Substitutions in a nanobody against a helix-turn-helix protein from Pedobacter

The most distinctive feature of this site is a lysine on a target helix that the binder meets in two ways at once: oily side chains lie along it while an acid faces its charge. The target is a helix-turn-helix protein from an unclassified Pedobacter, and the sequence shown may be only one domain of it. The binder is a nanobody, a single antibody domain that makes most of its contacts through three loops, CDR1 to CDR3. Structures and outcomes alike were computed, each effect being judged from a predicted interface, and nothing was measured.

Target sequence: MDAKRIVAGNVKKYRLALGLSLRKFATISDCELSQITRIENGEVNTTVNTIFKLANALGIKPAQLLEE

Starting nanobody: EVQLVESGGGLVQPGGSLRLSCAASGVTSSNNAMGWFRQAPGKGREFVATHLRTRSFYRTNYADSVKGRFTISRDNAGNSVYLQMNSLRAEDTAVYYCLFVEDDEDDPGIVYQYWGQGTQVTVSS

Residues are numbered sequentially along each chain, not by an antibody scheme. The lysine is target Lys13. In the starting model, Val101 and Val111 of CDR3 packed against it and Asp103 formed a salt bridge with it. Elsewhere in CDR3, Asp107 paired with target Arg5, and Pro108 lay against Met1, Arg5 and Ile6. In CDR2, Leu52 packed on Tyr14, Phe57 on Gln64, and Arg59 reached Gly59 and Ile60. Asn31 of CDR1 bonded to the backbone of Glu68. This was the first template; a variant replaced it only when predicted to be better.

Under proline 108 to lysine, predicted affinity for the target went down by a large margin. Pro108, in CDR3, had packed on target Met1, Arg5 and Ile6. With lysine there, the model no longer settled on a dependable arrangement of the two proteins. Lysine is long and charged, so it was probably a poor substitute for a compact, nonpolar side chain here. The template was unchanged.

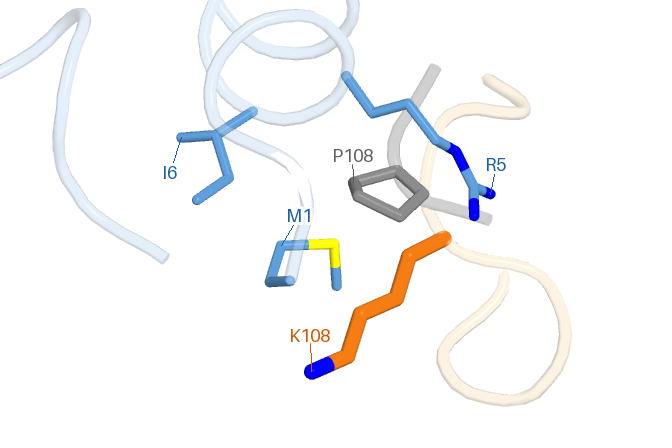
Proline 108 to lysine, with the old side chain in gray, the new one in orange and target residues Met1, Arg5 and Ile6 in blue. Each close-up shows one of several predicted models, with close polar atoms joined by dashes; the description keeps to bonds found in a majority of the models.

For binding to the target, valine 101 to aspartate was predicted to be strongly harmful. Val101, in the middle of CDR3, had packed on target Lys13 and Leu16. The variant gave no trustworthy pose, even though an acid near a lysine might look attractive on paper. A likely reason is that a charged side chain could not replace valine's nonpolar contact. The template stayed in place.

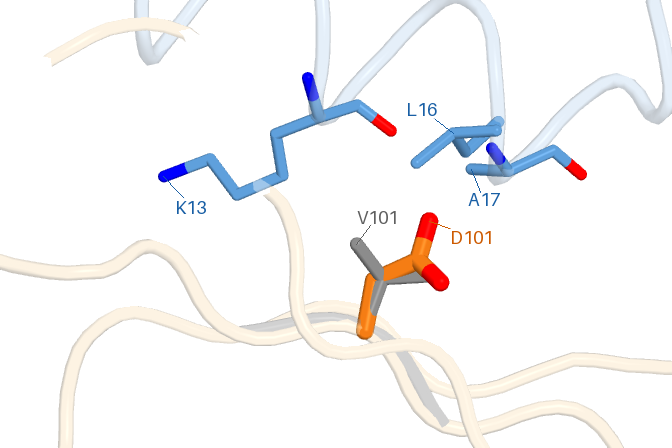
Valine 101 to aspartate, laid onto the earlier design's pose, near target Lys13, Leu16 and Ala17.

The next variant paired aspartate 107 to tryptophan with proline 108 to isoleucine on the binder; its predicted affinity decreased sharply relative to the running best. Asp107 had held target Arg5 by a salt bridge, and its neighbor Pro108 had packed on Met1, Arg5 and Ile6. Again the predicted complex was too uncertain to read. Tryptophan cannot make the salt bridge, which may have contributed, but the pair was tested together and neither substitution can be blamed alone. The template was kept.

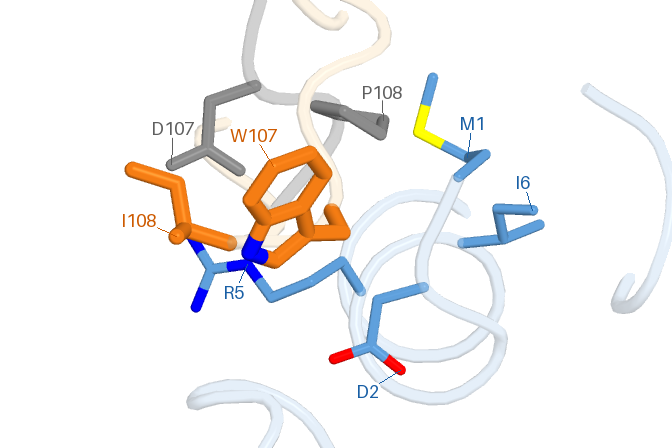
Aspartate 107 to tryptophan and proline 108 to isoleucine, laid onto the earlier design's pose, near target Met1, Asp2, Arg5 and Ile6.

Binding to the target was examined next for phenylalanine 57 to tryptophan with aspartate 106 to serine, and the predicted result was a gain over the running best. In CDR2, Phe57 had packed on target Gln64 only; Trp57 packed on both Tyr14 and Gln64 and hydrogen-bonded to Glu67. Residue 106, in CDR3, made no steady contact before or after. Thr50 also came to pack on Ala17. Tryptophan's larger, partly polar ring plausibly accounts for the added contacts, though the pair leaves the credit unproven. Both substitutions entered the new template.

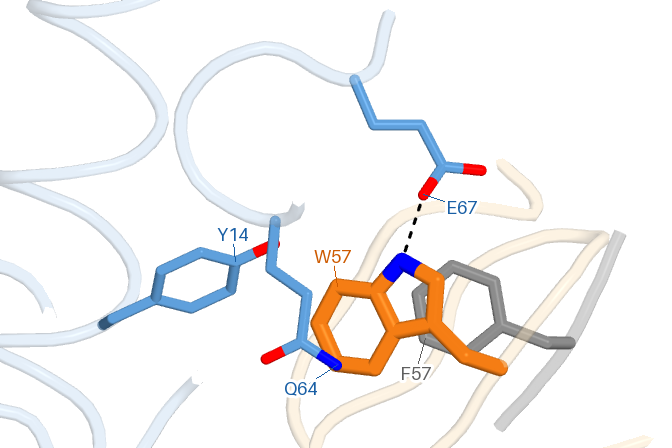
Phenylalanine 57 to tryptophan, with target Tyr14, Gln64 and Glu67.

The predicted grip of the variant carrying arginine 55 to serine and tryptophan 57 to phenylalanine loosened. Both positions are in CDR2. Ser55 gained a hydrogen bond to target Glu67 where Arg55 had made no steady contact, but Phe57 kept only the packing on Gln64, giving up Tyr14 and Glu67. Thr50 also lost Ala17. The smaller ring's lost contacts are a reasonable explanation, although the serine was not tested separately. Trp57 and Arg55 remained in the template.

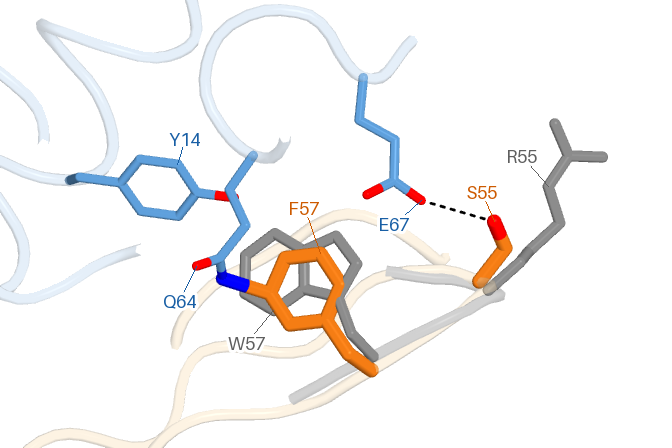
Arginine 55 to serine and tryptophan 57 to phenylalanine, with target Tyr14, Gln64 and Glu67.

Predicted affinity class for alanine 33 to isoleucine with arginine 59 to valine: severely compromised. Ala33, in CDR1, had only grazed target Ala17; Ile33 packed on Lys13 and Leu16. In CDR2, Arg59 gave up its bond to the backbone of Gly59 and its packing on Ile60, and Val59 made only slight contact with Gly9. The whole binder shifted, and Thr54, Ser56 and Trp57 lost contacts with Glu67 or Tyr14. Extra bulk at 33 may have forced the shift, but the pair does not separate the causes. The template did not change.

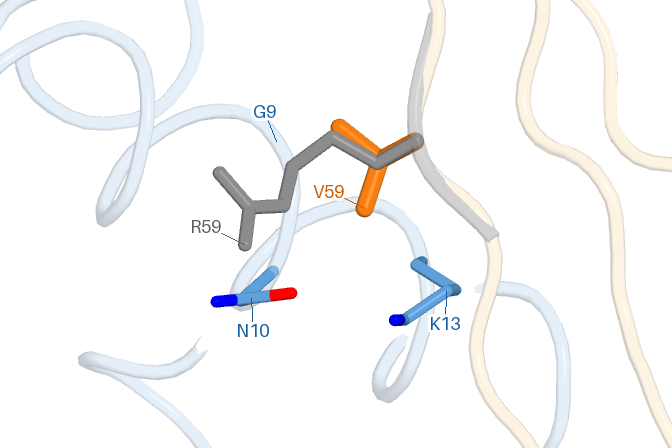
Arginine 59 to valine, with the old binder laid onto the new pose, near target Gly9, Asn10 and Lys13.

Under aspartate 107 to glutamate, predicted affinity for the target went down. Asp107 had formed a salt bridge with target Arg5, whereas Glu107 only brushed against it. The backbone of Pro108 gained a hydrogen bond to Arg5, evidently without making up the difference. The charge was unchanged, so the likely problem was the longer side chain. Aspartate stayed in the template.

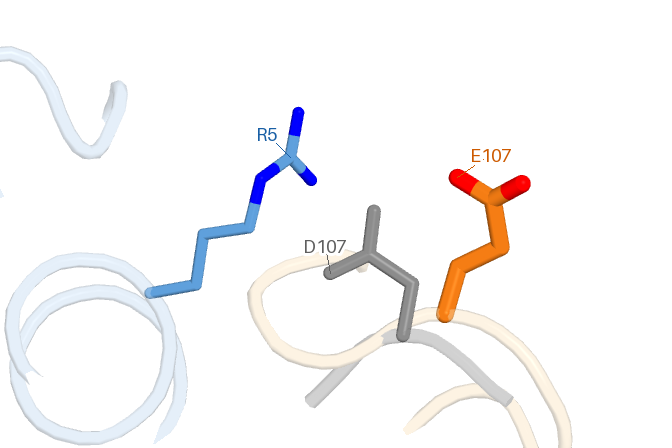
Aspartate 107 to glutamate, with target Arg5.

For binding to the target, aspartate 103 to threonine was predicted to be beneficial. Asp103, in CDR3, had packed on target Lys13 and formed a salt bridge with it. Thr103 did neither and packed on Gly9 instead. Losing a salt bridge would not normally suggest a gain, and the listed contacts do not explain this one. The substitution was carried forward.

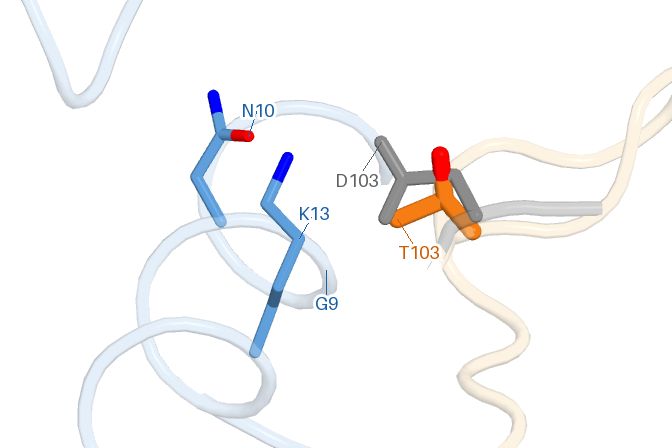
Aspartate 103 to threonine, with target Gly9, Asn10 and Lys13.

The next variant was threonine 54 to glycine on the binder; its predicted affinity increased relative to the running best. Thr54, in CDR2, had packed on and hydrogen-bonded to target Glu67, contacts that Gly54 almost entirely gave up. Ser56 lost its bond to Glu67 as well, while Asn31 gained one to Tyr14. Glycine's small size may have let the surrounding loops settle differently, but the contacts alone do not account for the gain. Gly54 joined the template.

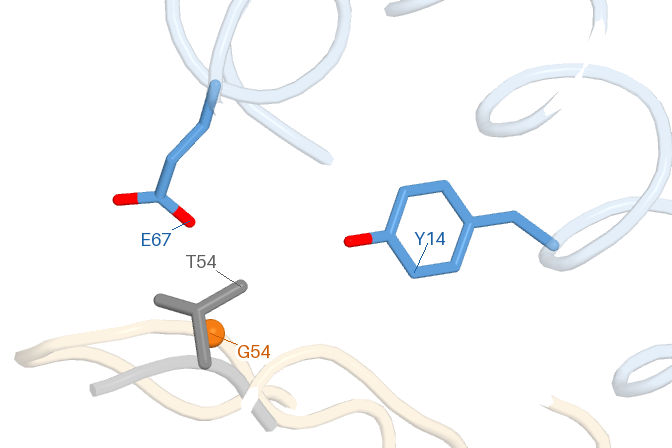
Threonine 54 to glycine, with target Tyr14 and Glu67.

Binding to the target was then examined for leucine 52 to lysine, and the predicted result was a heavy loss relative to the running best. Leu52, in CDR2, had packed on the ring of target Tyr14. With lysine, no reliable pose remained. Placing a charge where a nonpolar side chain had met an aromatic ring is the probable reason. Leucine was retained.

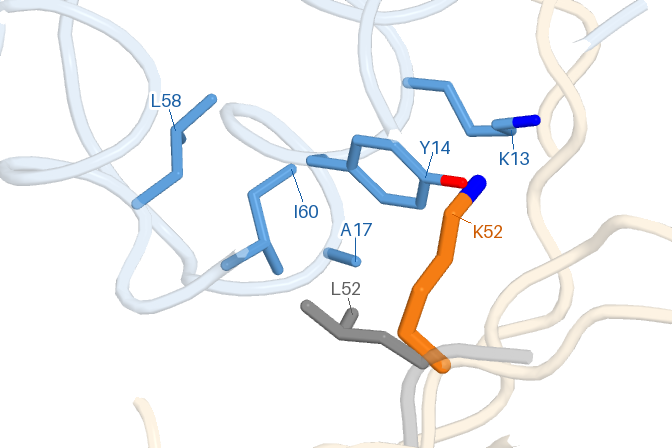
Leucine 52 to lysine, laid onto the earlier design's pose, near target Lys13, Tyr14, Ala17, Leu58 and Ile60.

The predicted grip of the alanine 33 to phenylalanine variant loosened greatly. Phe33 packed on target Lys13 and Ala17, where Ala33 had made only slight contact with Ala17. Yet Asn31 lost its bonds to Lys13 and Tyr14, and Trp57 lost Ile60. The large ring probably gained its own contacts at its neighbors' expense. The template kept alanine.

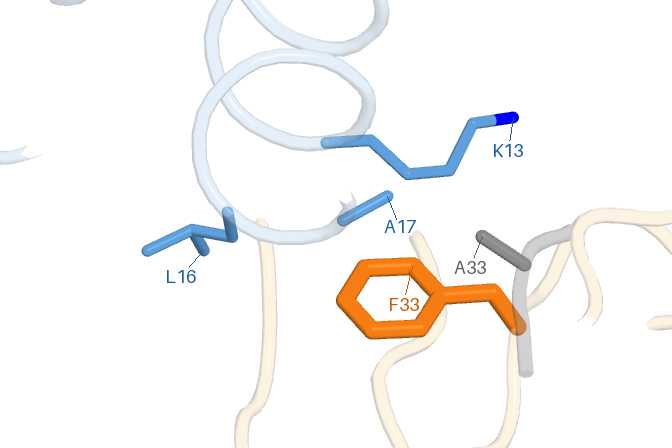
Alanine 33 to phenylalanine, with target Lys13, Leu16 and Ala17.

Predicted affinity class for asparagine 31 to serine: essentially unaltered. In CDR1, Asn31 had bonded to target Lys13 through both backbone and side chain, and to Tyr14. Ser31 kept both links to Lys13 and lost only the one to Tyr14. Serine is also small and polar, which probably explains the tolerance. With no gain, asparagine stayed in the template.

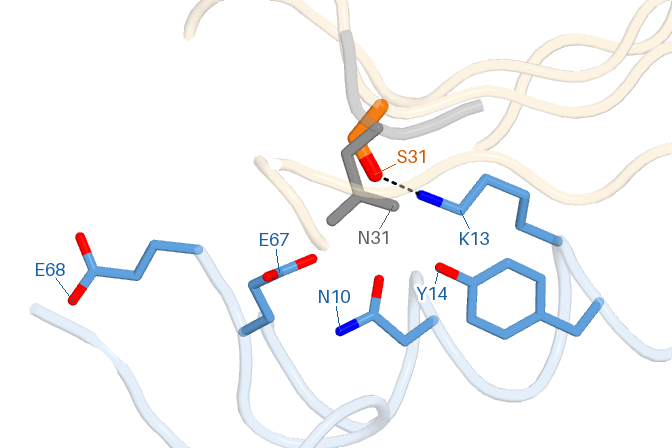
Asparagine 31 to serine, with target Asn10, Lys13, Tyr14, Glu67 and Glu68.

Under valine 101 to serine, predicted affinity for the target went down by a large margin. Val101 now packed on target Lys13, and the serine variant had no dependable pose. Serine is uncharged, so charge alone cannot explain the losses at this position; the missing nonpolar contact fits both aspartate and serine. Valine was kept.

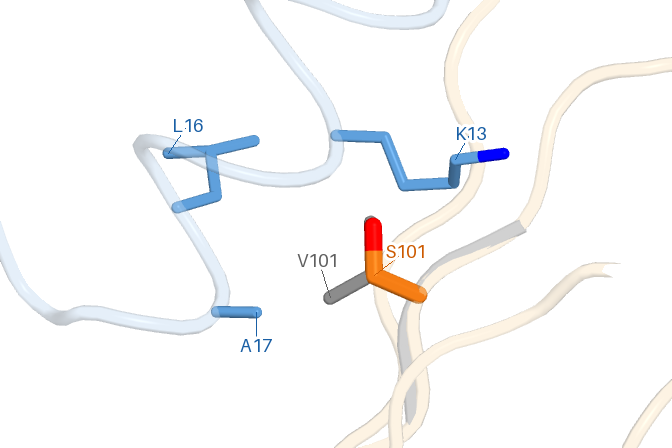
Valine 101 to serine, laid onto the earlier design's pose, near target Lys13, Leu16 and Ala17.

For binding to the target, arginine 55 to histidine with arginine 59 to histidine was predicted to be nearly inconsequential. Arg55 had packed on target Glu67; His55 kept that packing and added bonds to Glu67 and to the backbone of Glu68. Arg59 had sat near the like charge of Lys61, while His59 lightly touched Gly59 and Ile60. Trp57 lost its packing on Ile60, so gains and losses may have offset each other. The template retained both arginines.

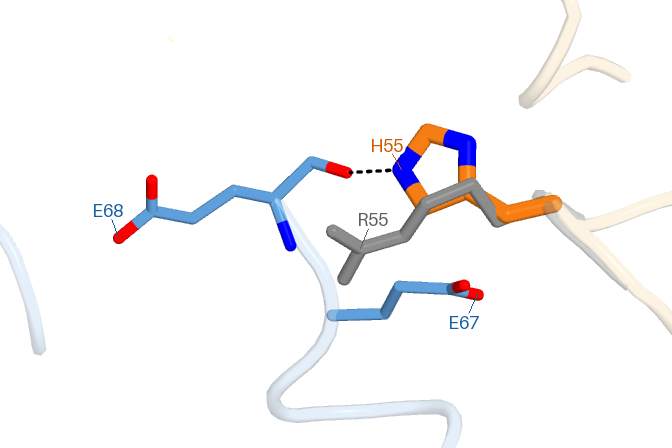
Arginine 55 to histidine, with target Glu67 and Glu68.

The next variant combined asparagine 31 to lysine with leucine 52 to glutamine on the binder; its predicted affinity decreased relative to the running best. Lys31 traded the bonds to target Lys13 and Tyr14 for packing on Glu68 and a bond to its backbone. Gln52 still packed on Tyr14 and added Ala17. Thr50 lost Leu18, and Trp57 lost Ile60. The lost neighboring contacts may have mattered, but the two substitutions cannot be separated. Neither was carried forward.

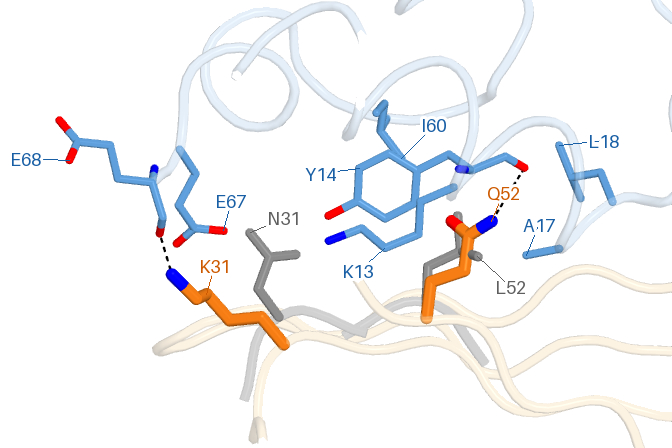
Asparagine 31 to lysine and leucine 52 to glutamine, with target Lys13, Tyr14, Ala17, Leu18, Ile60, Glu67 and Glu68.

Binding to the target was examined for isoleucine 110 to aspartate with glutamine 113 to tyrosine, and the predicted result was a large loss relative to the running best. Both residues lie late in CDR3, where Ile110 had only skimmed target Arg5 and Gln113 only skimmed Leu16. The variant yielded no pose worth interpreting. Such slight contacts do not explain so large a drop, nor show which substitution caused it. The template was unchanged.

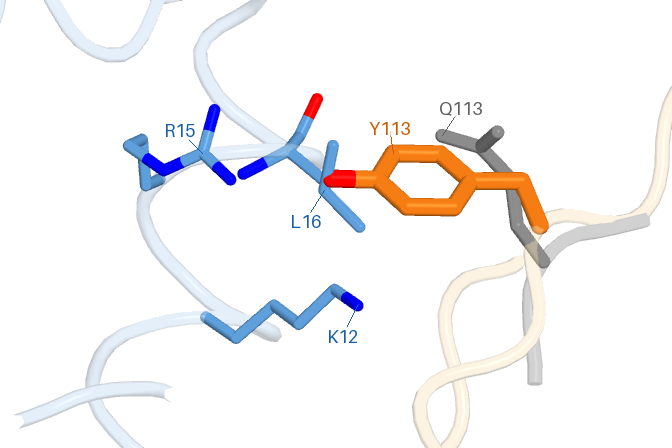
Glutamine 113 to tyrosine, laid onto the earlier design's pose, near target Lys12, Arg15 and Leu16.

The predicted grip of the variant with asparagine 31 to glutamate and glycine 54 to tyrosine loosened greatly. Glu31 kept a backbone bond to target Lys13 but packed near the like charge of Glu67. Tyr54 packed on Gln64 and Glu67, while Trp57 lost its contacts with Tyr14, Ile60 and Glu67. Crowding and like charge are both plausible causes, and the pair does not isolate either. Asn31 and Gly54 remained.

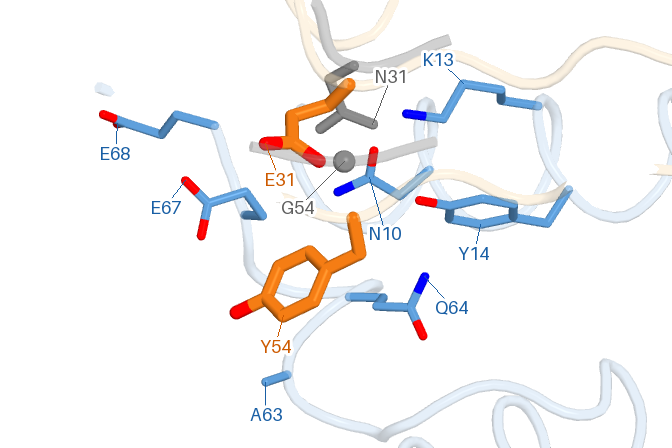
Asparagine 31 to glutamate and glycine 54 to tyrosine, with target Asn10, Lys13, Tyr14, Ala63, Gln64, Glu67 and Glu68.

Predicted affinity class for aspartate 107 to threonine with glutamine 113 to tyrosine: compromised. Thr107 only grazed target Arg5, losing the salt bridge. Tyr113 packed on Leu16 more firmly than Gln113 had, and Thr103 gained packing on Lys13. Loss of the charged pair is the likeliest reason, though the tyrosine's own effect remains unknown. The template kept Asp107 and Gln113.

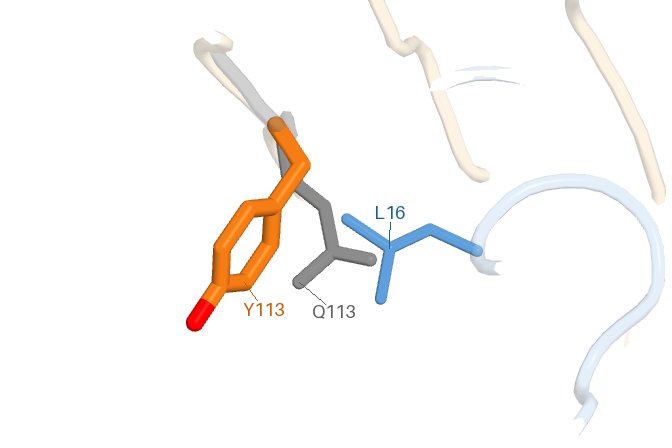
Glutamine 113 to tyrosine, with target Leu16.

Under threonine 103 to asparagine, predicted affinity for the target held about steady. Thr103 had packed on target Gly9; Asn103 instead packed on and hydrogen-bonded to Lys13. Asn31 gave up its side-chain bonds to Lys13 and Tyr14 for one to the backbone of Glu68. These exchanges may have roughly balanced. Threonine stayed in the template.

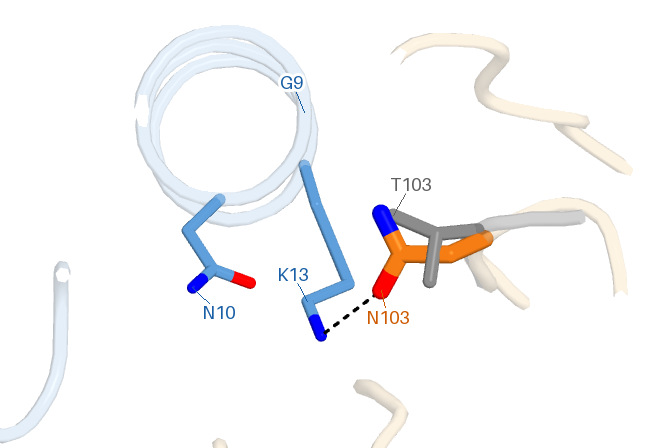
Threonine 103 to asparagine, with target Gly9, Asn10 and Lys13.

The best design overall was therefore the template carrying Trp57, Ser106, Thr103 and Gly54, predicted to bind far better than the starting nanobody.

Final nanobody: EVQLVESGGGLVQPGGSLRLSCAASGVTSSNNAMGWFRQAPGKGREFVATHLRGRSWYRTNYADSVKGRFTISRDNAGNSVYLQMNSLRAEDTAVYYCLFVETDESDPGIVYQYWGQGTQVTVSS

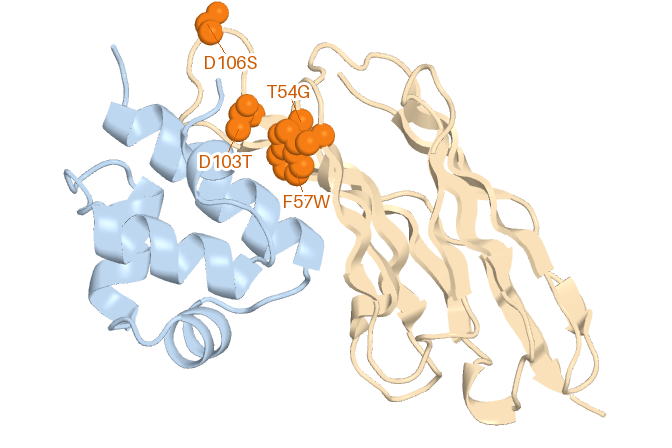
The whole final complex, with the target in pale blue, the binder in pale orange and the side chains that differ from the start as orange spheres.

Taken together, the predictions favor a binder that meets this target with a few well-fitted nonpolar side chains and one well-placed acid. At position 101, facing target Lys13, they favor valine; both polar replacements were heavily penalized. Position 52, against Tyr14, appears to want a nonpolar side chain such as leucine: lysine fared very badly, and glutamine did worse in a pair. Position 57 seems to suit tryptophan, which can reach Tyr14, Ile60, Gln64 and Glu67 together, although it was never tested alone.

Near target Arg5, aspartate is favored at 107. Glutamate kept the charge but lost the fit, and tryptophan and threonine also did worse, each alongside another substitution. Proline is favored at 108, with lysine clearly poor and isoleucine tested only in a pair.

Some positions call for restraint. Small alanine is favored at 33, since phenylalanine was costly and isoleucine failed in a pair. Glycine was preferred to threonine at 54, and tyrosine there did badly in company with Glu31. Position 31 accepts asparagine or serine, while its charged replacements lost ground only in pairs. At 103, threonine was preferred to aspartate and asparagine was equivalent, so a salt bridge to Lys13 is not required there. Histidines at 55 and 59 together were tolerated. The predictions advise against putting polar groups in place of the key nonpolar contacts, adding bulk at 33, or giving up the acid that holds Arg5. Whether any of these nanobodies binds in reality remains unknown.